Q: The target is a nuclear transport factor 2 family protein from Roseobacteraceae.

Target sequence: MCVRNCSWMYPYHFILTISTRGLHLGGNAHLKGIPMAESEKSQIIATVTDYLEGIRDGDSARIANAFYSSVNLNSVDRDGNLVLTPRSVLETLATSGTLPPNSSEITHIEINNDMALVKVTIDMPTLNYHDLLTLLRLNVGWKIVGKTYTTVMK

Starting minibinder: EKEREEEDEERRERERERKRQILAGLKNVIKLAAAEIKKKDDDEDDVKKVLKKVVKALINMFYEMYGDVINYEDLEKVFEEFLEEEEE

Computed backbone of the complex, before any changes:
Amino acid sequence: MCVRNCSWMYPYHFILTISTRGLHLGGNAHLKGIPMAESEKSQIIATVTDYLEGIRDGDSARIANAFYSSVNLNSVDRDGNLVLTPRSVLETLATSGTLPPNSSEITHIEINNDMALVKVTIDMPTLNYHDLLTLLRLNVGWKIVGKTYTTVMK
Amino acid sequence: EKEREEEDEERRERERERKRQILAGLKNVIKLAAAEIKKKDDDEDDVKKVLKKVVKALINMFYEMYGDVINYEDLEKVFEEFLEEEEE
């Protein structure tokens, strides 16, 4: 008759208590964490959320935390030529006060071992951004290592 | 009606000020982006080519975001000012 007293609050309301019954352990002290696939997905979402909320709130530190340091943002100009924009320009845009109000949605997550693909839509008054984000699990955690994007005018 | 004309004039002035703020913001973003790009690459020709493309992309981005407030002529002037500042 064990009384579970480890109710740890997560920021997310739907995550209830440590699941002490979820794993076949005689004791209650050697808790297994979230299954690896769910843990990886939660970490990937946290990384992408740092990017999206960094953009929304103008928080360059959150953007820098989400990306690997030497990432380019890949796009096509009006002549059909590739443009490689350094990530630091995105941080500058976010803190400049020039981005319009925006909200965003993760529309797809695919995970294969140490790699992930995440699709995002960022909604602005005049256009939508559509991002394809590639992530890798590095020693320092999941990081965005590639962003390819396009815009669709409203 | 005189009151309505004053309100319309005040609204137009706010719109002009917003336009000025957006263009000033763009110029500032260009300046900061240029500084970052120059730090990463010692090859002067490569830096100029990358920077010019990035600045054009930033200008287009602002046109897409704010084309109902700023016009293409304003953006052309911003680009020309950038080129003059990079002149050696």

A: All structures and effects here are computed predictions, not measurements, and real binding may differ.

Q: The first step is F62N+Y72Q. Binder F62, in helix 2, rests against target L93 and T98; Y72, in helix 3, has no steady contact. Which way, if any, does binding move?

A: Sharply downward, in the prediction, with no reliable placement of the binder. Polar asparagine probably cannot replace the ring's packing, though neither substitution is isolated. The starting design remains the reference, the best so far.

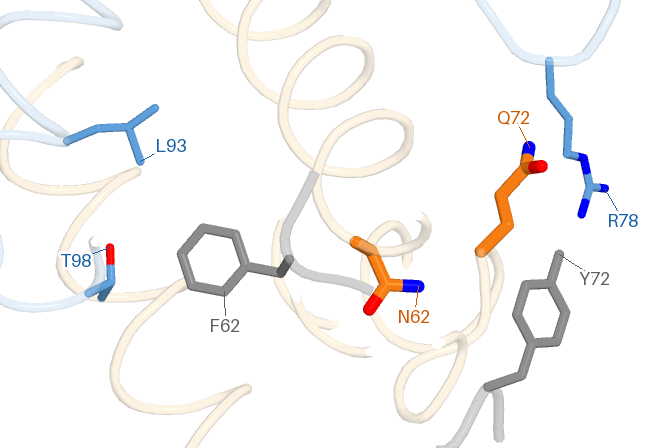
F62N+Y72Q near target R78, L93 and T98, with old side chains gray, new ones orange and target residues blue. In every panel, a dashed line is a polar contact in that particular model; the description keeps to bonds found in a majority of the models.

Q: In binder helix 1, G25 grazes target T98, L26 has no steady partner, E36 meets target S88, and K40 brushes target P86 and S88. How does G25S+L26N+E36T+K40G change binding?

A: It erodes predicted binding. Positions 36 and 40 lose contact, the binder shifts, and its E64 trades hydrogen bonds with target T126 and T151 for Y129 and Y149. Shorter side chains may anchor helix 1 less well.

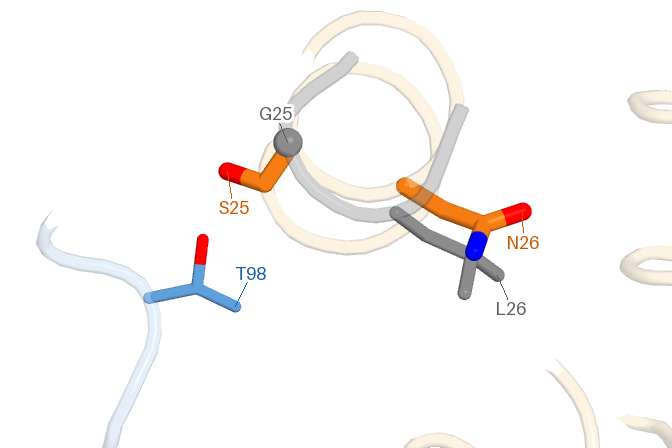
G25S+L26N near target T98.

Q: Binder A33 touches target V89, while M65, in helix 2, lies against target L99, P100 and M124, its backbone hydrogen-bonding to T126. With A33E+K40A+M65V+Y72F, would binding stay the same?

A: No, it is predicted to fall steeply, leaving no dependable pose. Valine may be too short for that hydrophobic patch, and glutamate may bury a charge.

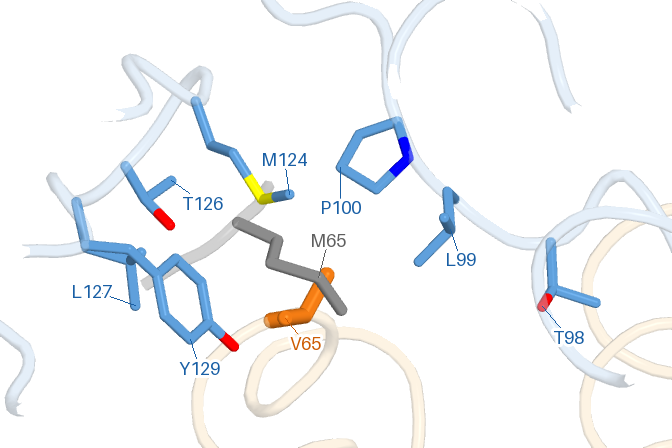
M65V amid target L99, P100, M124 and T126.

Q: Binder I37 skims target P86; Y66 leans on target P100 and hydrogen-bonds to the T98 backbone. Does I37L+Y66D favor binding or disfavor it?

A: It strongly disfavors modelled binding, and the pose becomes uncertain. Aspartate lacks tyrosine's ring and hydroxyl donor, making it the likelier cause.

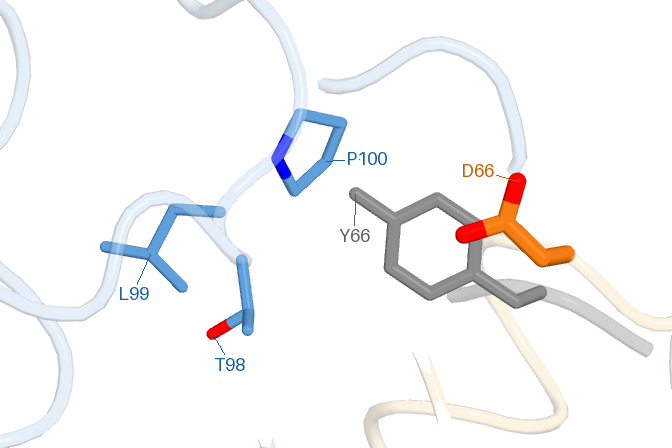
Y66D overlaid on the earlier pose, beside target T98, L99 and P100.

Q: Does I37F+F62L, changing the binder residues beside target P86 and the L93/T98 pair, make the association less stable?

A: Yes, it is expected to be less stable. Binder F37 settles against target P86, but L62 only grazes target L93, which binder M61 also loses. The gain apparently cannot offset poorer coverage of that leucine.

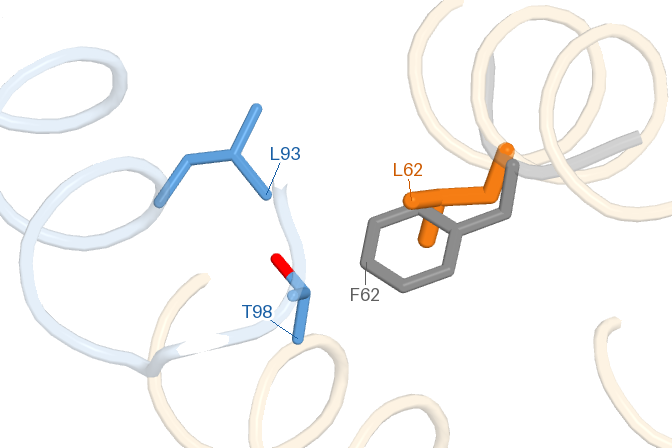
F62L beside target L93 and T98.

Q: M61F+F62L+E64F+M65L reworks binder helix 2. M61 and F62 touch target L93, and M65 the P100 patch; E64 contacts target L127 and M153 and hydrogen-bonds to T126 and T151. Does affinity drop?

A: Yes, predicted affinity drops greatly, and no trustworthy pose emerges. Hydrophobicity alone seems insufficient here; shape and hydrogen bonding probably matter too.

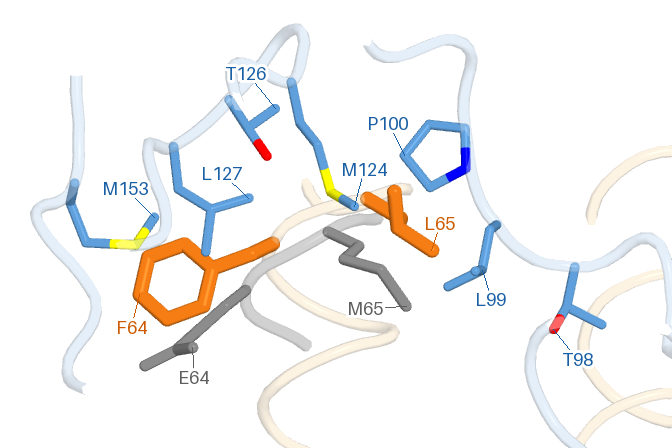
E64F+M65L overlaid on the earlier pose, near target P100, M124, L127 and M153.

Q: Binder K40 lightly touches target P86 and S88; V54, in helix 2, sits against target T85 and V89. In what direction, if any, does K40R+V54P move binding?

A: Downward, as modelled. R40 has no steady contact, P54 keeps only target V89, and binder E64 loses its hydrogen bonds. Proline may distort the helix.

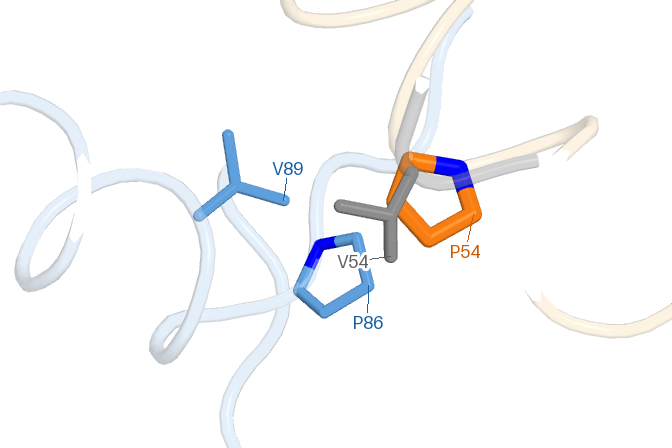
V54P near target P86 and V89, with the old binder overlaid on the new pose.

Q: Binder A33, in helix 1, meets target V89, and M65 covers target L99, P100 and M124. Briefly, what does A33Q+M65F do?

A: It greatly boosts predicted binding and becomes the reference. Q33 retains target V89 and adds hydrogen bonds to S88 and T92. F65 keeps methionine's contacts and reaches target Y129. An amide plausibly suits those hydroxyls, and a ring the hydrophobic patch, but their contributions cannot be separated.

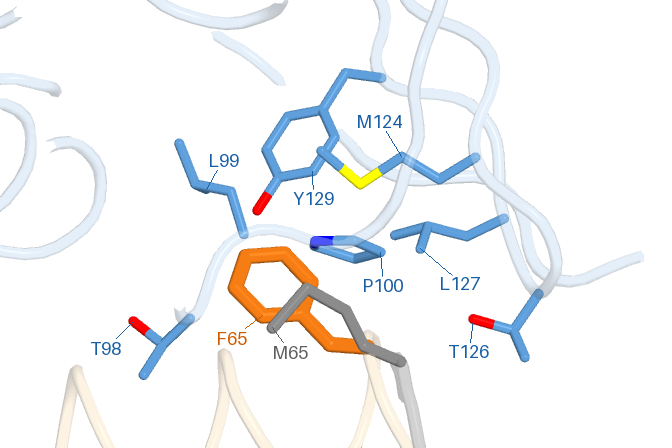
M65F amid target L99, P100, M124 and Y129.

Q: Binder V29 now contacts target T92 and L93, and F62 target L93 and T98. E36 brushes target S88, and N60 target D77 and R78. Would V29L+E36M+N60D+F62M leave binding unchanged?

A: No, computed binding decreases sharply. L29 adds target S96 and T98, but M62 merely skims T98, and binder E64 loses target T151 and M153. Removing the ring may outweigh leucine's extra reach.

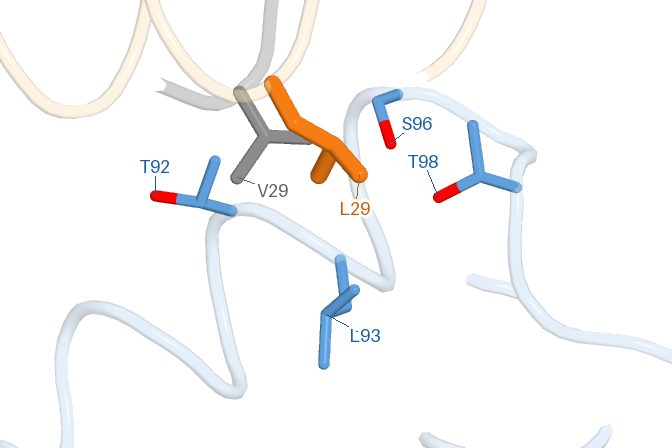
V29L near target T92, L93, S96 and T98.

Q: Binder L58 touches target V89; E64, target T126, L127, T151 and M153; loop residue D68, target T126; and Y72, faintly, target R78. Is L58I+E64D+D68E+Y72G favorable or unfavorable?

A: Neither, the prediction suggests, so the reference stays. I58 keeps target V89, while E68 and G72 make little or no contact. The shorter D64 gives up target L127, T151 and M153 but forms a salt bridge with R78, perhaps compensating.

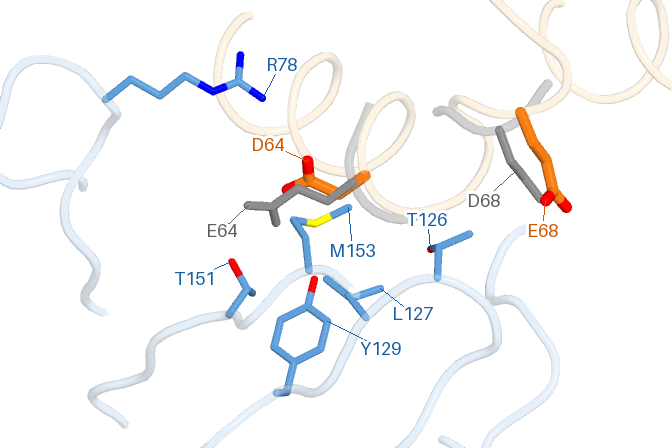
E64D+D68E near target R78, T126, T151 and M153.

Q: Binder L32 rests on target T92, and M61 on target V89, with E64 and Y72 as before. Does L32Y+M61S+E64D+Y72F destabilize the association?

A: Yes, the modelled association is much less stable. Y32 keeps target T92, S61 scarcely reaches target L93, and D64 holds only its backbone bond to target T126. Lost packing without a compensating salt bridge may explain it.

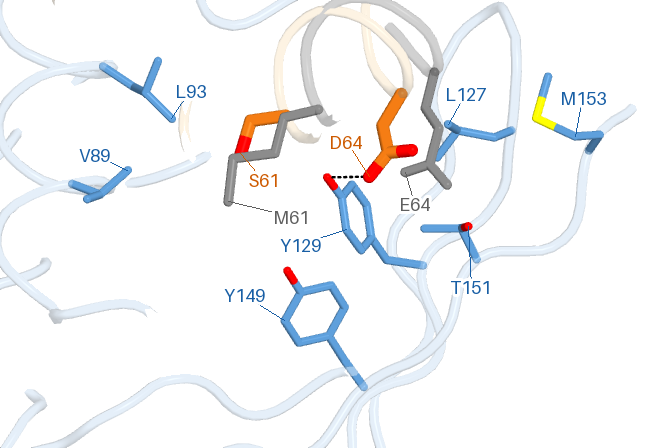
E64D+M61S near target V89, L93, T151 and M153.

Q: Binder V29 contacts target T92 and L93, L58 and M61 share target V89, and F65 occupies the target's P100 patch. Does V29L+L58F+M61W+F65R reduce affinity?

A: Yes, expected affinity falls heavily, with no credible pose. Arginine brings charge to a largely nonpolar patch, and the larger rings may crowd the interface.

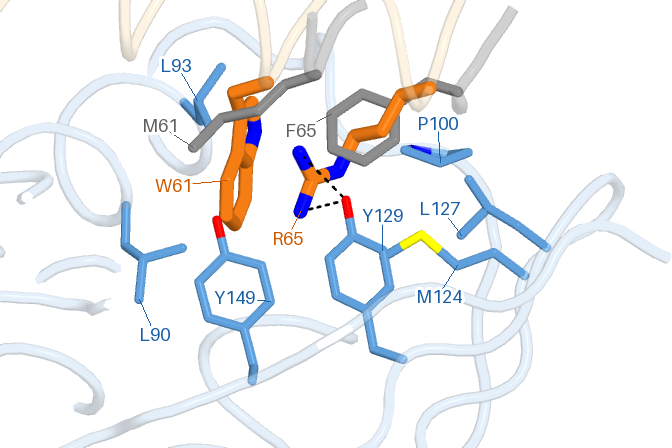
F65R+M61W near target L93, P100, M124 and Y129.

Q: In L32R+F62L+F65L+Y72E, the outgoing residues touch target T92, L93/T98, the P100 patch and, lightly, R78, respectively. Where does binding go?

A: Far downward, by prediction, although R32 hydrogen-bonds to target T95 and E72 forms a salt bridge with target R78. L62 loses target T98, and L65 loses target L99 and T126. New polar contacts seemingly cannot replace the aromatic packing.

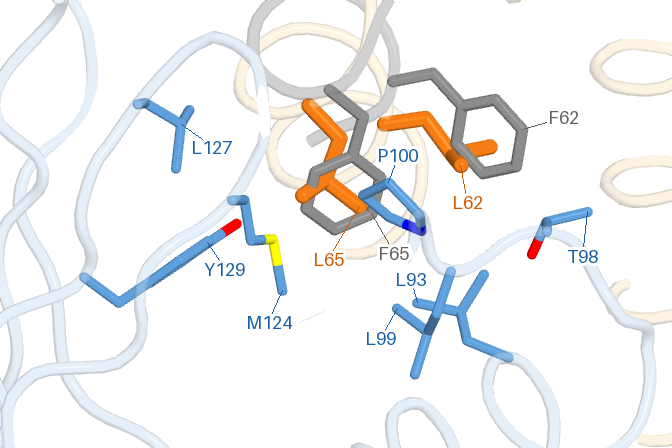
F65L+F62L near target L93, T98, P100 and Y129.

Q: Binder Q33 hydrogen-bonds to target S88 and T92, and E64 to target T126 and T151. F62 meets target L93 and T98; Y63 grazes target R78. How does Q33K+F62L+Y63R+E64Y affect binding?

A: It severely erodes computed binding, leaving the placement unresolved. Disturbing anchors on both helices together is a plausible cause.

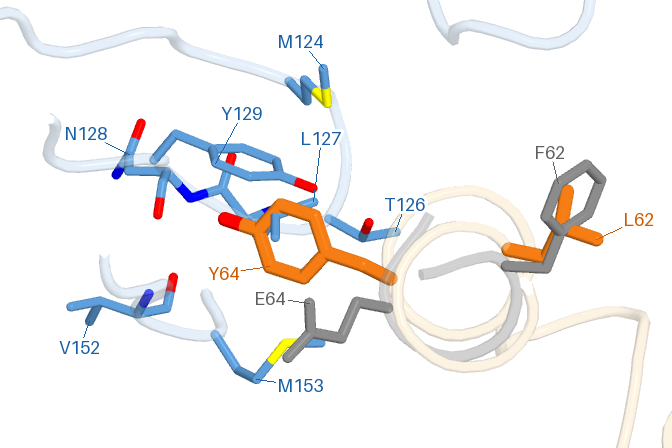
E64Y+F62L overlaid on the earlier pose, near target T126, L127, Y129 and M153.

Q: In binder helix 1, E15 lacks a steady contact and N28 brushes target S96. In helix 2, V54 now touches target P86, and A57 skims target V83 and T85. With E15H+N28K+V54D+A57L, would binding remain the same?

A: No, it is predicted to increase, and this becomes the reference. K28 lies against target S96 and hydrogen-bonds to its backbone, L57 rests on target T85, and D54 meets target V89. H15 stays uninvolved. Longer side chains at 28 and 57 may close gaps, though none is tested alone.

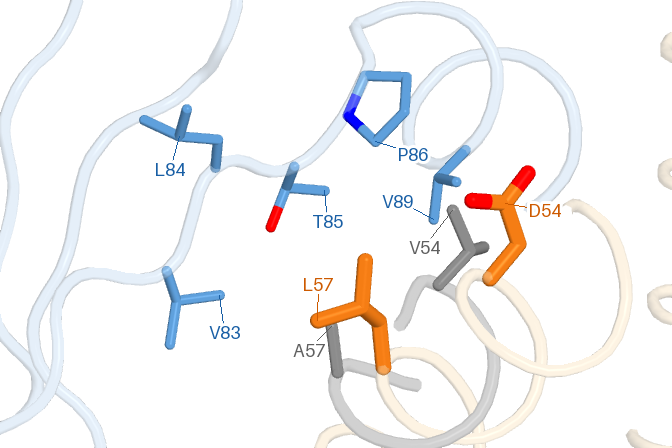
A57L+V54D near target V83, T85, P86 and V89.

Q: Binder K28 holds target S96; L32, target T92 and S96; L57, target T85; and M61, target V89. Does K28Y+L32T+L57T+M61Q help binding or hinder it?

A: It greatly hinders predicted binding. Q61 gains a hydrogen bond to target Y129, but Y28 lacks lysine's bond, both threonines touch less, and binder Q33 loses its bonds to target S88 and T92. Helix 1 probably loosens its grip.

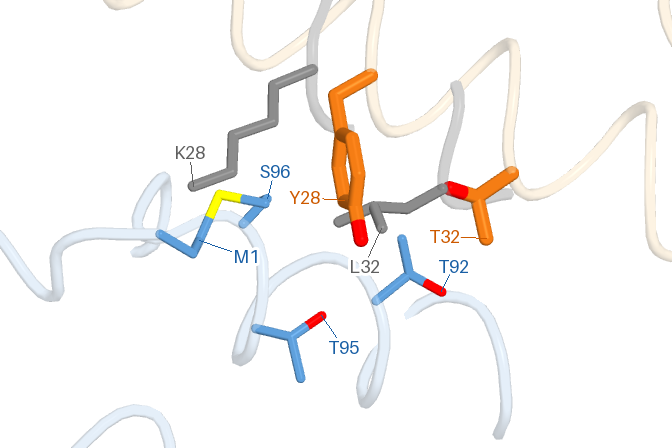
K28Y+L32T near target T92, T95 and S96.

Q: Binder E36 grazes target S88, K39 has no steady partner, L58 contacts target V89 and L93, and E64 meets target T126, L127 and M153. Does E36K+K39A+L58V+E64Q make the association less stable?

A: No, it is modelled as more stable and becomes the reference. K36 hydrogen-bonds to target T92 and the S88 backbone, while Q64 keeps glutamate's contacts and restores a bond to target T151. These gains may outweigh V58's lighter packing; A39 makes no steady contact.

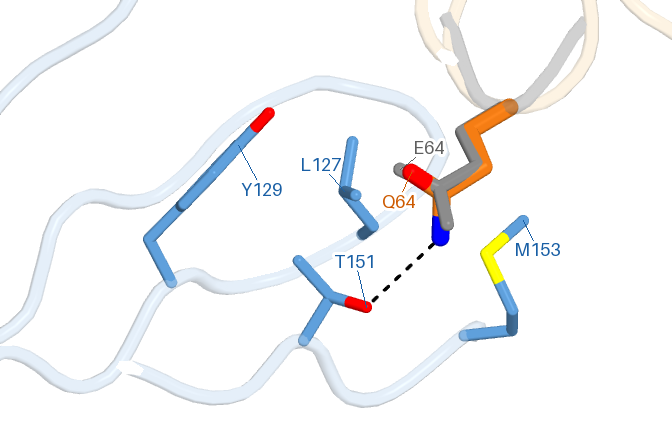
E64Q near target L127, Y129, T151 and M153.

Q: Which design is best overall?

A: This latest reference, predicted to bind far better than the start, with a confidently modelled interface. It carries E15H+N28K+A33Q+E36K+K39A+V54D+A57L+L58V+E64Q+M65F.

Its sequence: EKEREEEDEERRERHRERKRQILAGLKKVIKLQAAKIKAKDDDEDDVKKVLKKDVKLVINMFYQFYGDVINYEDLEKVFEEFLEEEEE

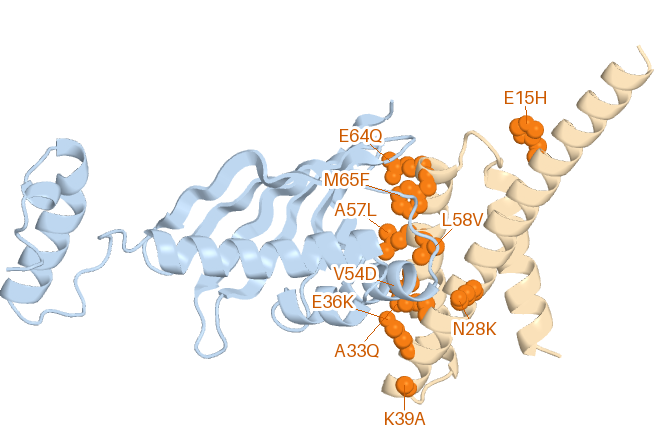
The whole final complex, target pale blue and binder pale orange, with side chains that differ from the start as orange spheres.

Q: What does this target want from a binder?

A: With the caveat that substitutions always come in groups, the predictions favor long hydrogen-bond donors on helix 1: K28 for target S96, and Q33 and K36 for target S88 and T92, with nonpolar binder V29 and L32 between them. On helix 2, they favor aromatic F62, F65 and Y66 over the target surface spanning T98, P100, M124 and Y129, along with L57 against target T85 and a polar Q64 reaching target T151.

They disfavor designs that remove those rings, put charge at 65 or 66, replace M61, or place proline in helix 2.